User: How can a nanobody grip a small domain whose surface mixes oily and aromatic side chains with charges of both signs? The target is a HeH/LEM domain from Streptococcus.

Target sequence: MNKYRSTVDFTSRAEGVSCSEGQIVELDGAVANQINDKASEKFPDYAPFLELVERKKQTVADIKKALEEKGIDYPSKATKEELLALLVE

Starting nanobody: QWQLVESGGGLVQAGGSLRLSCTASGFTASEYTNAWYRQTAGNEREWVAFIRRGGRTNYAKSVKGRFTISRDNAKNTVYLQMNSLKPEDTAVYYCATIRLNLDEPNNYHWGQGTPVTVSS

The two are predicted to dock like this:
């Protein structure tokens, strides 16, 4: 899950979310995108409702799996930082 | 049962000032986002300013530096102080209270509007 800061007081029952302005919440990226898409359509003057603060912390294994799914080669002894740099390209 | 009553509109010369008031009844205004909108004939309502539950404010570019939104919690009243008024500020001004609920209808609660005319 990623960490988001709420920009407004809002509720979204479909996603089971109720936030106060400035509250930090942990949500899947897909769920947060759904909330922001709905907010932009329904309340364009007040959107986005969620601002990304911190991406999900990934293990080295998680990052290697993501690189392999994208077909990106990596050194077997690469550091976490080196692996993350390959993933953002 | 939620009611918003605007007051303070009228005729004013360019460069002048007006203070609009919006008194809420049936609910506590400070628990929600409160906003001012304005509308000219033939156009959609235009957002002017809002004040959030925590007191944070934001303004449309066309009014920033000239208008100030505020709230008196003891009087359950939201204000719009309008300074350095221009003829293009002529509109009917609406107070709104917004429930930012993504799944329910009836999210905007409006007052009846107060007309403001700024003469050149």
């Amino acid at each position: 899950m990623n960490k988001y800061r709420s920009t407004v007081d809002f509720t979204s029952r479909a996603e089971g979310v109720s936030c106060s302005e400035g509250q930090i919440v942990e949500l899947d990226g897909a769920v947060a995108n759904q909330i922001n898409d709905k907010a932009s359509e329904k309340f364009p003057d007040y959107a986005p409702f969620l601002e990304l603060v911190e991406r999900k912390k990934q293990t080295v294994a998680d990052i290697k799996k993501a690189l392999e799914e994208k077909g990106i080669d990596y050194p077997s002894k690469a550091t976490k930082e080196e692996l993350l740099a390959l993933l953002v390209e | 049962q939620w009611q918003l009553v605007e007051s303070g509109g009228g005729l004013v010369q360019a460069g002048g000032s007006l203070r609009l008031s919006c008194t809420a009844s049936g609910f506590t205004a400070s628990e929600y986002t409160n906003a001012w909108y304005r509308q000219t004939a033939g156009n959609e309502r235009e957002w002017v300013a809002f004040i959030r539950r925590g007191g944070r404010t934001n303004y449309a570019k066309s009014v920033k530096g000239r208008f100030t939104i505020s709230r008196d919690n003891a009087k359950n009243t939201v204000y719009l102080q309008m300074n350095s008024l221009k003829p293009e500020d002529t509109a009917v001004y609406y107070c709104a209270t917004i429930r930012l609920n993504l799944d329910e209808p009836n999210n905007y609660h409006w007052g009846q509007g107060t007309p403001v005319t700024v003469s050149s």

Expert: It has to cover nonpolar surface while finding partners for any polar groups it takes out of water. All structures and binding effects here come from computed models of the complex, not from measurement. Residues are numbered sequentially along each chain, without an antibody numbering scheme.

User: The first design makes two substitutions in the binder's CDR2, F50H and G54R. Phe50 rests against the target's Tyr46, and Gly54 only grazes its Glu21. Does predicted binding match, exceed or fall short of the start?

Expert: It exceeds it, and both substitutions are carried forward. His50 stays against Tyr46, while Arg54 lies along Glu21 and forms a salt bridge with the target's Asp9, although CDR3 loses contacts with target Phe10 and Thr11. A positive charge near two acids plausibly helps, but neither substitution is tested alone.

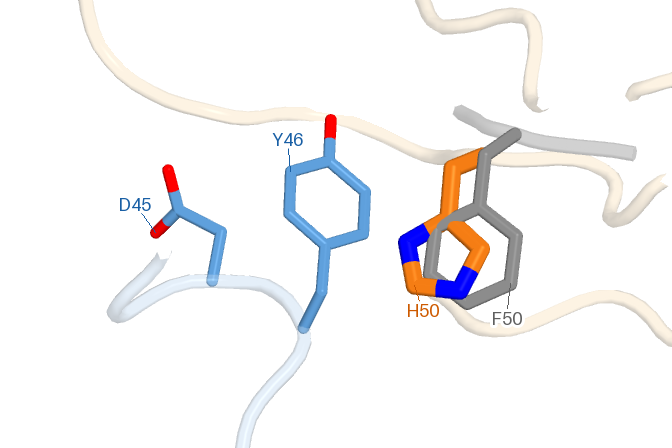
F50H beside target Asp45 and Tyr46, with the old side chain gray, the new one orange and target residues blue. Dashes in these pictures mark polar contacts in a single prediction; the description keeps to bonds found in a majority of the models.

User: Next come I98F and Y108R in CDR3. Both original residues touch the target's Phe43, and Ile98 also meets its Tyr46. Is modelled binding increased, decreased or unchanged against the best design so far?

Expert: Decreased. Phe98 keeps only Tyr46, and Arg108 hardly reaches the target. Binder Asn101 and Asn107 also lose their hydrogen bonds to target Lys42. Uncovering the Phe43 ring is a likely cost, to which either substitution could contribute.

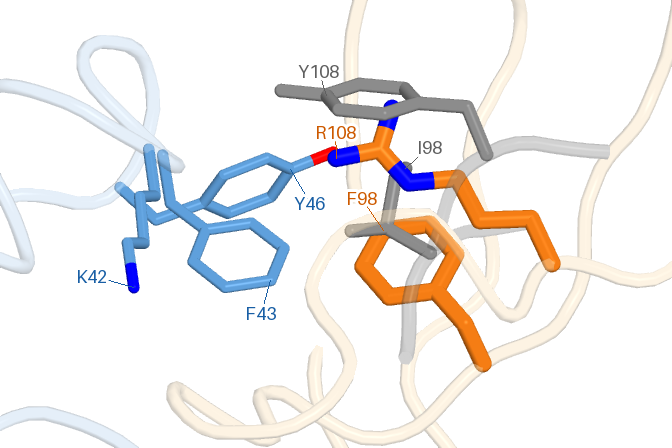
I98F and Y108R with target Lys42, Phe43 and Tyr46.

User: Ala35 in the binder's CDR1 just brushes the target's Tyr46. Is A35F predicted to help or harm the complex?

Expert: To harm it badly. The models settle on no reliable arrangement, so there are no new contacts to read. A phenyl ring may simply not fit where a methyl group sat.

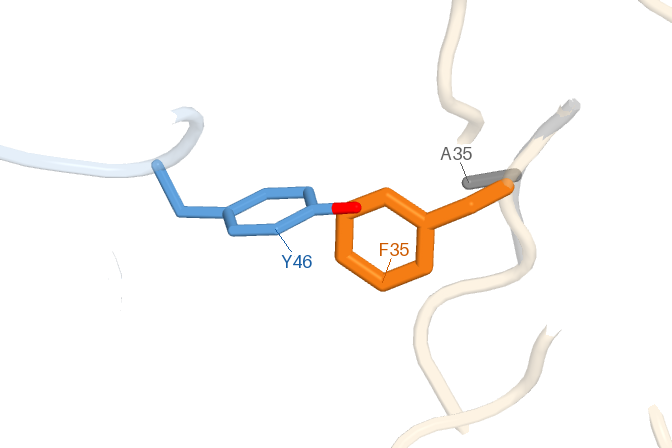
A35F laid onto the earlier design's pose, near target Tyr46.

User: D103A and N107Y come together in CDR3. Asp103 contacts target Ser12 and hydrogen-bonds to the backbone of Arg13, while Asn107 bonds to target Lys42 and leans on Phe43. Does expected affinity go up or down?

Expert: Far down, with no dependable model of the complex. Removing two hydrogen-bonding side chains could unseat the loop, though their shares of the loss cannot be separated here.

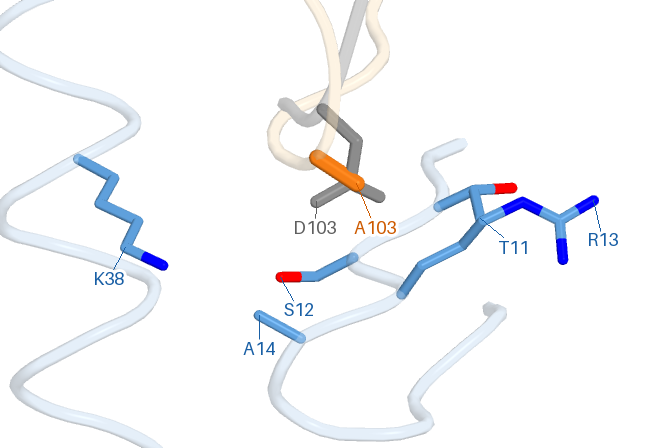
D103A among target Thr11, Ser12, Arg13, Ala14 and Lys38.

User: Leu100 in CDR3 nestles among the target's Val8, Phe43, Tyr46 and Phe49. Is L100W predicted to hold the target more firmly than the best design so far?

Expert: No, less firmly. Trp100 adds contacts with target Asp9 and Phe10 and a backbone hydrogen bond with Thr11. However, binder Thr33 leaves Tyr46, and binder Tyr37 loses its bond to target Asp45. The bulky ring may gain its contacts at its neighbours' expense.

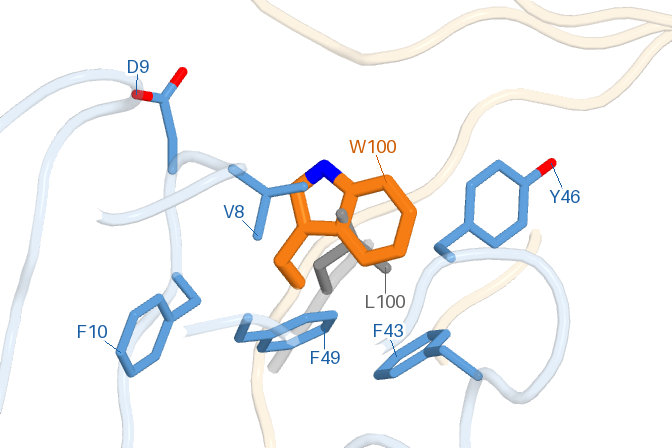
L100W amid target Val8, Asp9, Phe10, Phe43, Tyr46 and Phe49.

User: N107L alone replaces the binder's asparagine that bonds to target Lys42 and touches Phe43. Does it retain, exceed or fall short of the computed binding of the best design so far?

Expert: It falls far short, and no trustworthy binding geometry emerges. Leucine is about the size of asparagine, but its side chain cannot hydrogen-bond, which suggests that the polar amide matters here.

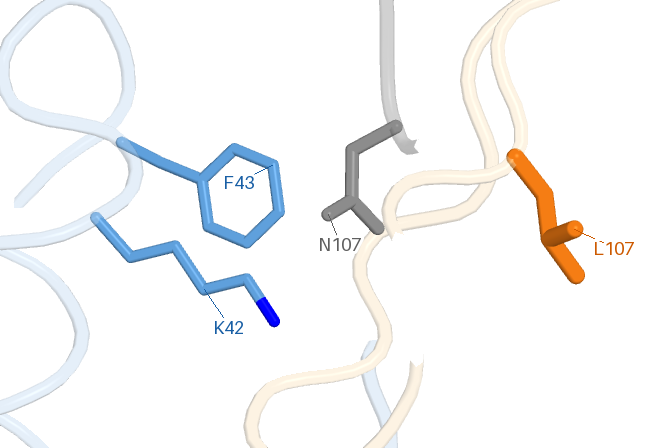
N107L next to target Lys42 and Phe43.

User: L100M changes the binder's leucine in the target's aromatic cluster. It comes with E104Y, replacing a CDR3 glutamate that pairs with target Arg13 and bonds through its backbone to Lys42. How would you classify predicted binding?

Expert: Decreased. Met100 keeps leucine's partners and adds target Phe10 and Thr11. Tyr104 keeps the backbone bond but loses the salt bridge, and binder Asn101 and Asn107 let go of Lys42. Those polar losses may outweigh the added packing, though neither substitution can be blamed alone.

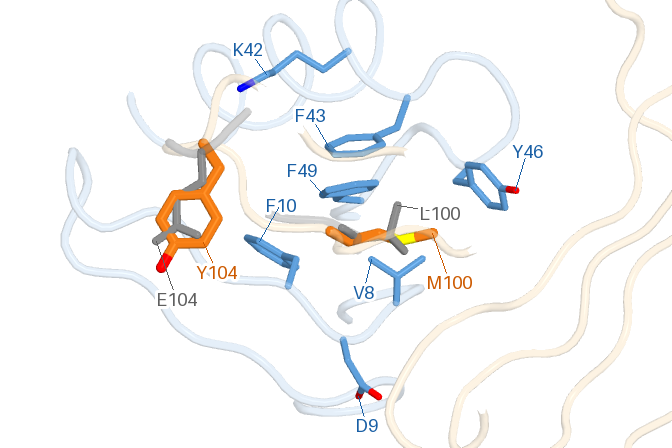
L100M and E104Y with target Val8, Phe10, Lys42, Phe43, Tyr46 and Phe49.

User: Arg52 in CDR2 hydrogen-bonds to the backbone of the target's Thr7 and lies against its Val8 and Glu21. Is R52L harmful or helpful in the models?

Expert: Helpful, so it joins the best design so far. Leu52 keeps the Val8 contact, binder Arg56 takes over the bond to Thr7, and binder Leu100 and Asn101 regain hydrogen bonds with target Thr11. A compact nonpolar side chain probably suits the valine better, and it may ease the crowding of positive charges in CDR2.

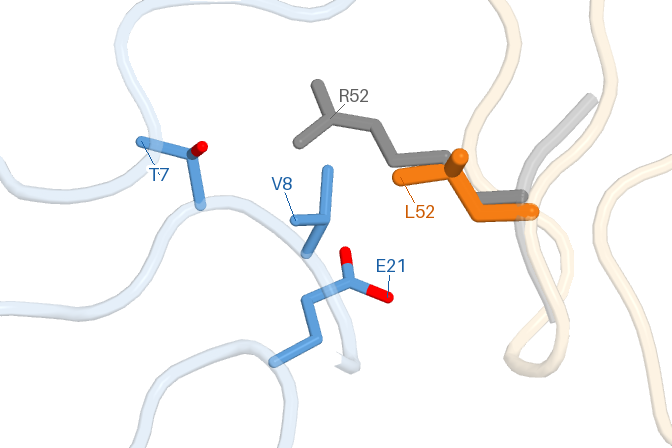
R52L near target Thr7, Val8 and Glu21.

User: Binder Leu100 now touches target Val8, Phe10, Phe43, Tyr46 and Phe49. Does L100R push predicted affinity up or down?

Expert: Sharply down. Arg100 bonds to the backbone of target Asp9 but loses Tyr46, as does binder Tyr37, and binder Leu52 comes off Val8. One hydrogen bond is unlikely to repay the cost of burying a charge among oily side chains.

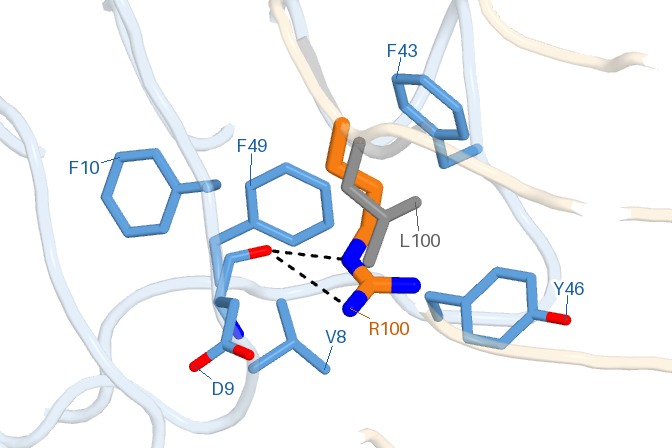
L100R amid target Val8, Asp9, Phe10, Phe43, Tyr46 and Phe49.

User: H50S replaces the binder's histidine beside target Tyr46, and N107I its asparagine at target Lys42 and Phe43. With both, is the target expected to be bound more firmly?

Expert: No, much less firmly. Ser50 still meets Tyr46, but Ile107 finds no lasting contact, and hydrogen bonds to target Asp45 and Thr11 disappear elsewhere. The result fits the earlier losses on replacing Asn107, although the serine may contribute.

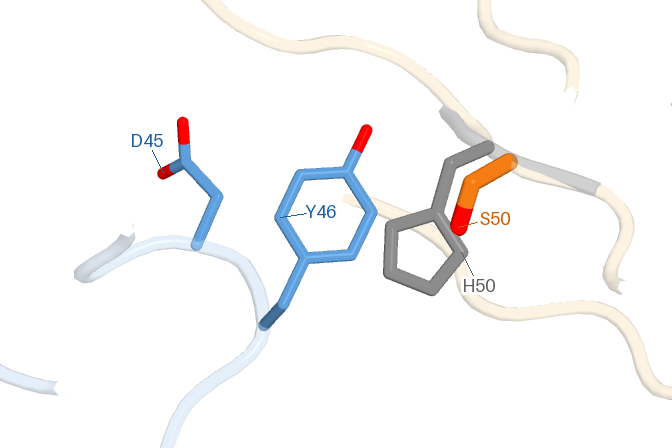
H50S beside target Asp45 and Tyr46.

User: Binder Arg54 now lies along target Glu21 and hydrogen-bonds to its backbone. Does R54W match, exceed or fall short of the best design so far in predicted binding?

Expert: It falls short. Trp54 still touches Glu21, but without the hydrogen bond. This acidic edge of the target seems to prefer a flexible, positive donor to a neutral ring.

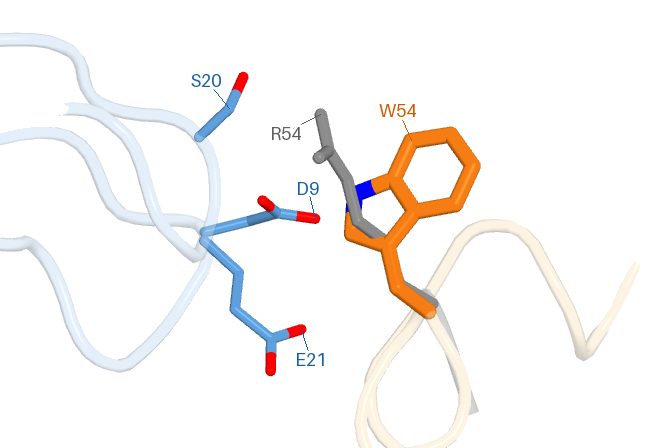
R54W with target Asp9, Ser20 and Glu21.

User: Arg99 in CDR3 makes only glancing contact with target Phe43. With R99N, is computed binding increased, decreased or unchanged?

Expert: Increased, and the substitution is kept. Asn99 is just as peripheral, so its own contacts do not explain the gain. Elsewhere, binder Arg53 gains hydrogen bonds to target Asp9 and Ser20, while binder Thr33, Tyr37 and Arg56 give up contacts. The effect may be indirect, through loop shape or charge.

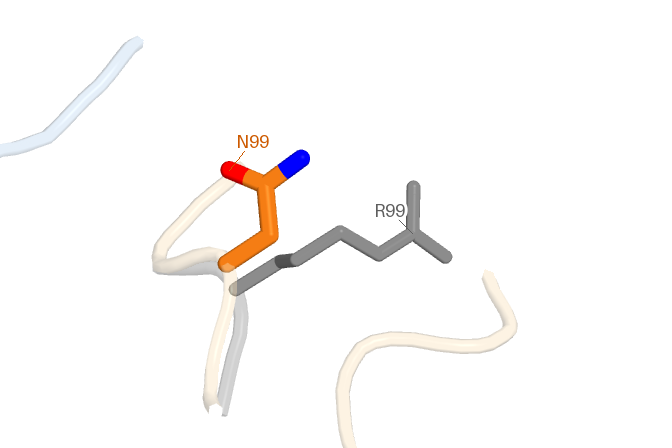
R99N, with no target residue close enough to be drawn.

User: Thr33 in CDR1 now sits at the fringe of target Asp9 and Tyr46. Is T33R expected to be helpful or harmful?

Expert: Very harmful. The nanobody can no longer be placed on the target with confidence. Despite the nearby acid, there may be too little room for arginine.

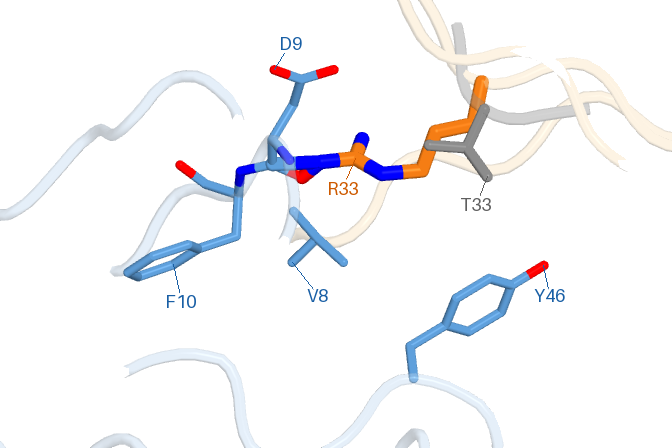
T33R near target Val8, Asp9, Phe10 and Tyr46.

User: Binder Ile98 at this point only skims target Phe43 and Tyr46. Does I98L move modelled affinity up or down?

Expert: Neither direction, it seems, so Ile98 stays. Leu98 sits closer against both rings, but binder Arg53 loses contacts with target Asp9 and Ser20. The gains and losses may cancel.

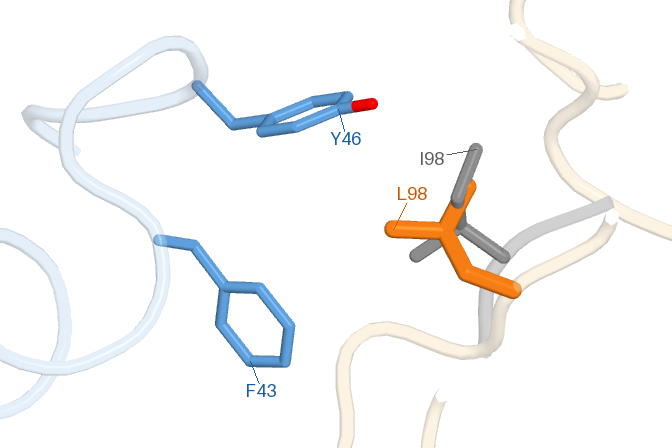
I98L beside target Phe43 and Tyr46.

User: R53K replaces a CDR2 arginine that forms a salt bridge with target Asp9 and bonds to Ser20. With it comes L100R, at the leucine in the target's aromatic cluster. Is the predicted grip firmer?

Expert: No, far weaker. Lys53 merely touches Asp9, Arg100 remains among the rings, and binder Tyr37 loses its bond to target Tyr46. L100R alone is very damaging in the earlier model, so the lysine's own cost is unclear.

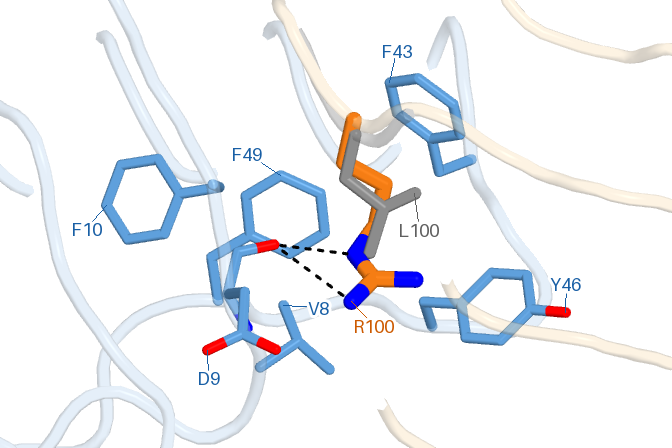
L100R with target Val8, Asp9, Phe10, Phe43, Tyr46 and Phe49.

User: Another design pairs L100R, at that same cluster, with L102K. Binder Leu102 pairs backbones with target Thr11 and fits among Ser12, Ile35, Lys38, Ala39, Phe43 and Phe49. Does predicted binding match, exceed or fall short of the best design so far?

Expert: It falls far short, with no credible bound structure. Both leucines occupy largely nonpolar surroundings, where charged replacements would probably shed water with little compensation.

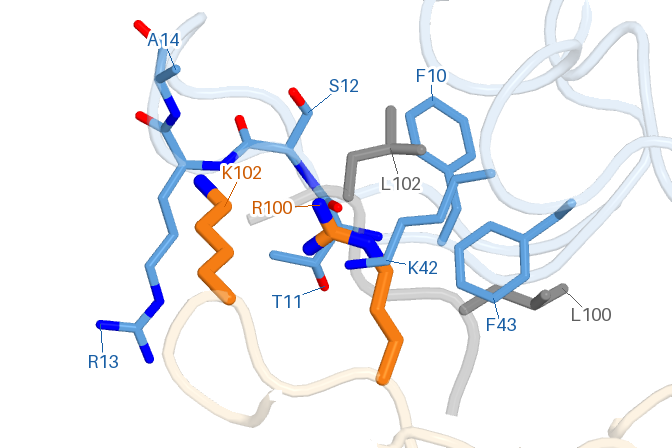
L100R and L102K laid onto the earlier design's pose, near target Phe10, Thr11, Ser12, Lys42 and Phe43.

User: H50F restores the binder's phenylalanine where histidine meets target Tyr46, and R56K replaces a CDR2 arginine salt-bridged to target Glu21. How would you classify the pair's predicted binding?

Expert: Increased, and both are kept. Phe50 rests on Tyr46, and Lys56 touches Glu21 without the salt bridge, so the contacts offer no clear explanation. Phenylalanine may suit the tyrosine ring better, but neither substitution is isolated.

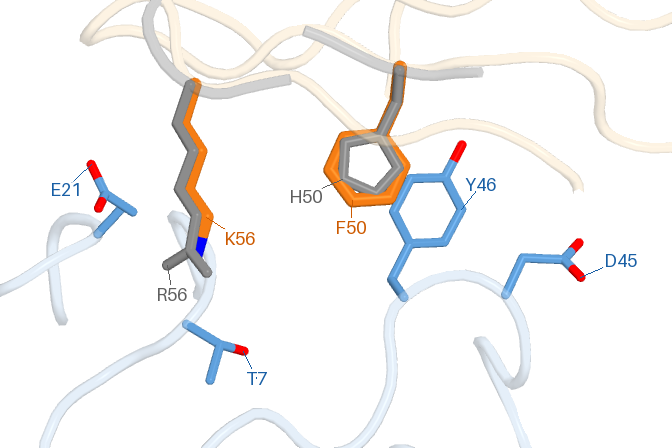
H50F and R56K with target Thr7, Glu21, Asp45 and Tyr46.

User: Which design ranks highest overall?

Expert: That one, which differs from the start by R52L, G54R, R56K and R99N. Its predicted binding is far better than the start's, and its interface is modelled with confidence.

Its sequence: QWQLVESGGGLVQAGGSLRLSCTASGFTASEYTNAWYRQTAGNEREWVAFILRRGKTNYAKSVKGRFTISRDNAKNTVYLQMNSLKPEDTAVYYCATINLNLDEPNNYHWGQGTPVTVSS

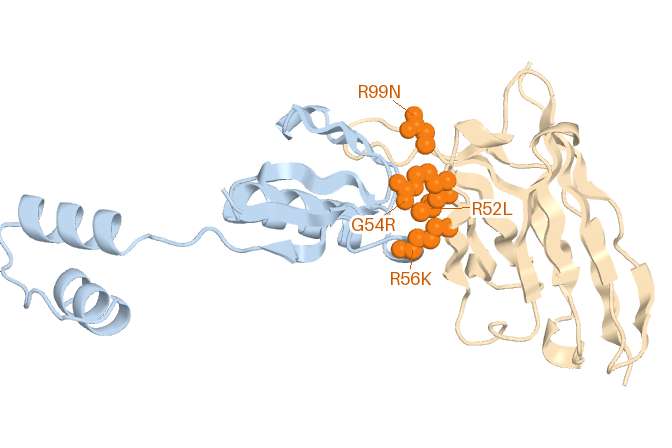
The whole final complex, with the target pale blue, the binder pale orange and side chains that differ from the start as orange spheres.

User: What does this target want from a binder?

Expert: The predictions favor a nonpolar centre with a polar rim. In CDR3, Leu100 and Leu102 fill the patch around target Phe43 and Phe49 while their backbones pair with Thr11. Around them, binder Asn107 offers an amide to target Lys42, and the binder's acids Asp103 and Glu104 meet target Lys38 and Arg13. Binder Tyr37, Trp47, Phe50, Tyr108 and an aliphatic residue at 98 cover the target's Phe43, Asp45 and Tyr46.

In CDR2, the models favor leucine at 52 against target Val8, with positive side chains at 53, 54 and 56 facing target Asp9 and Glu21. They disfavor charge or a bulky ring at binder position 100, hydrophobic replacements for Asn107, and large side chains such as arginine at 33 or phenylalanine at 35.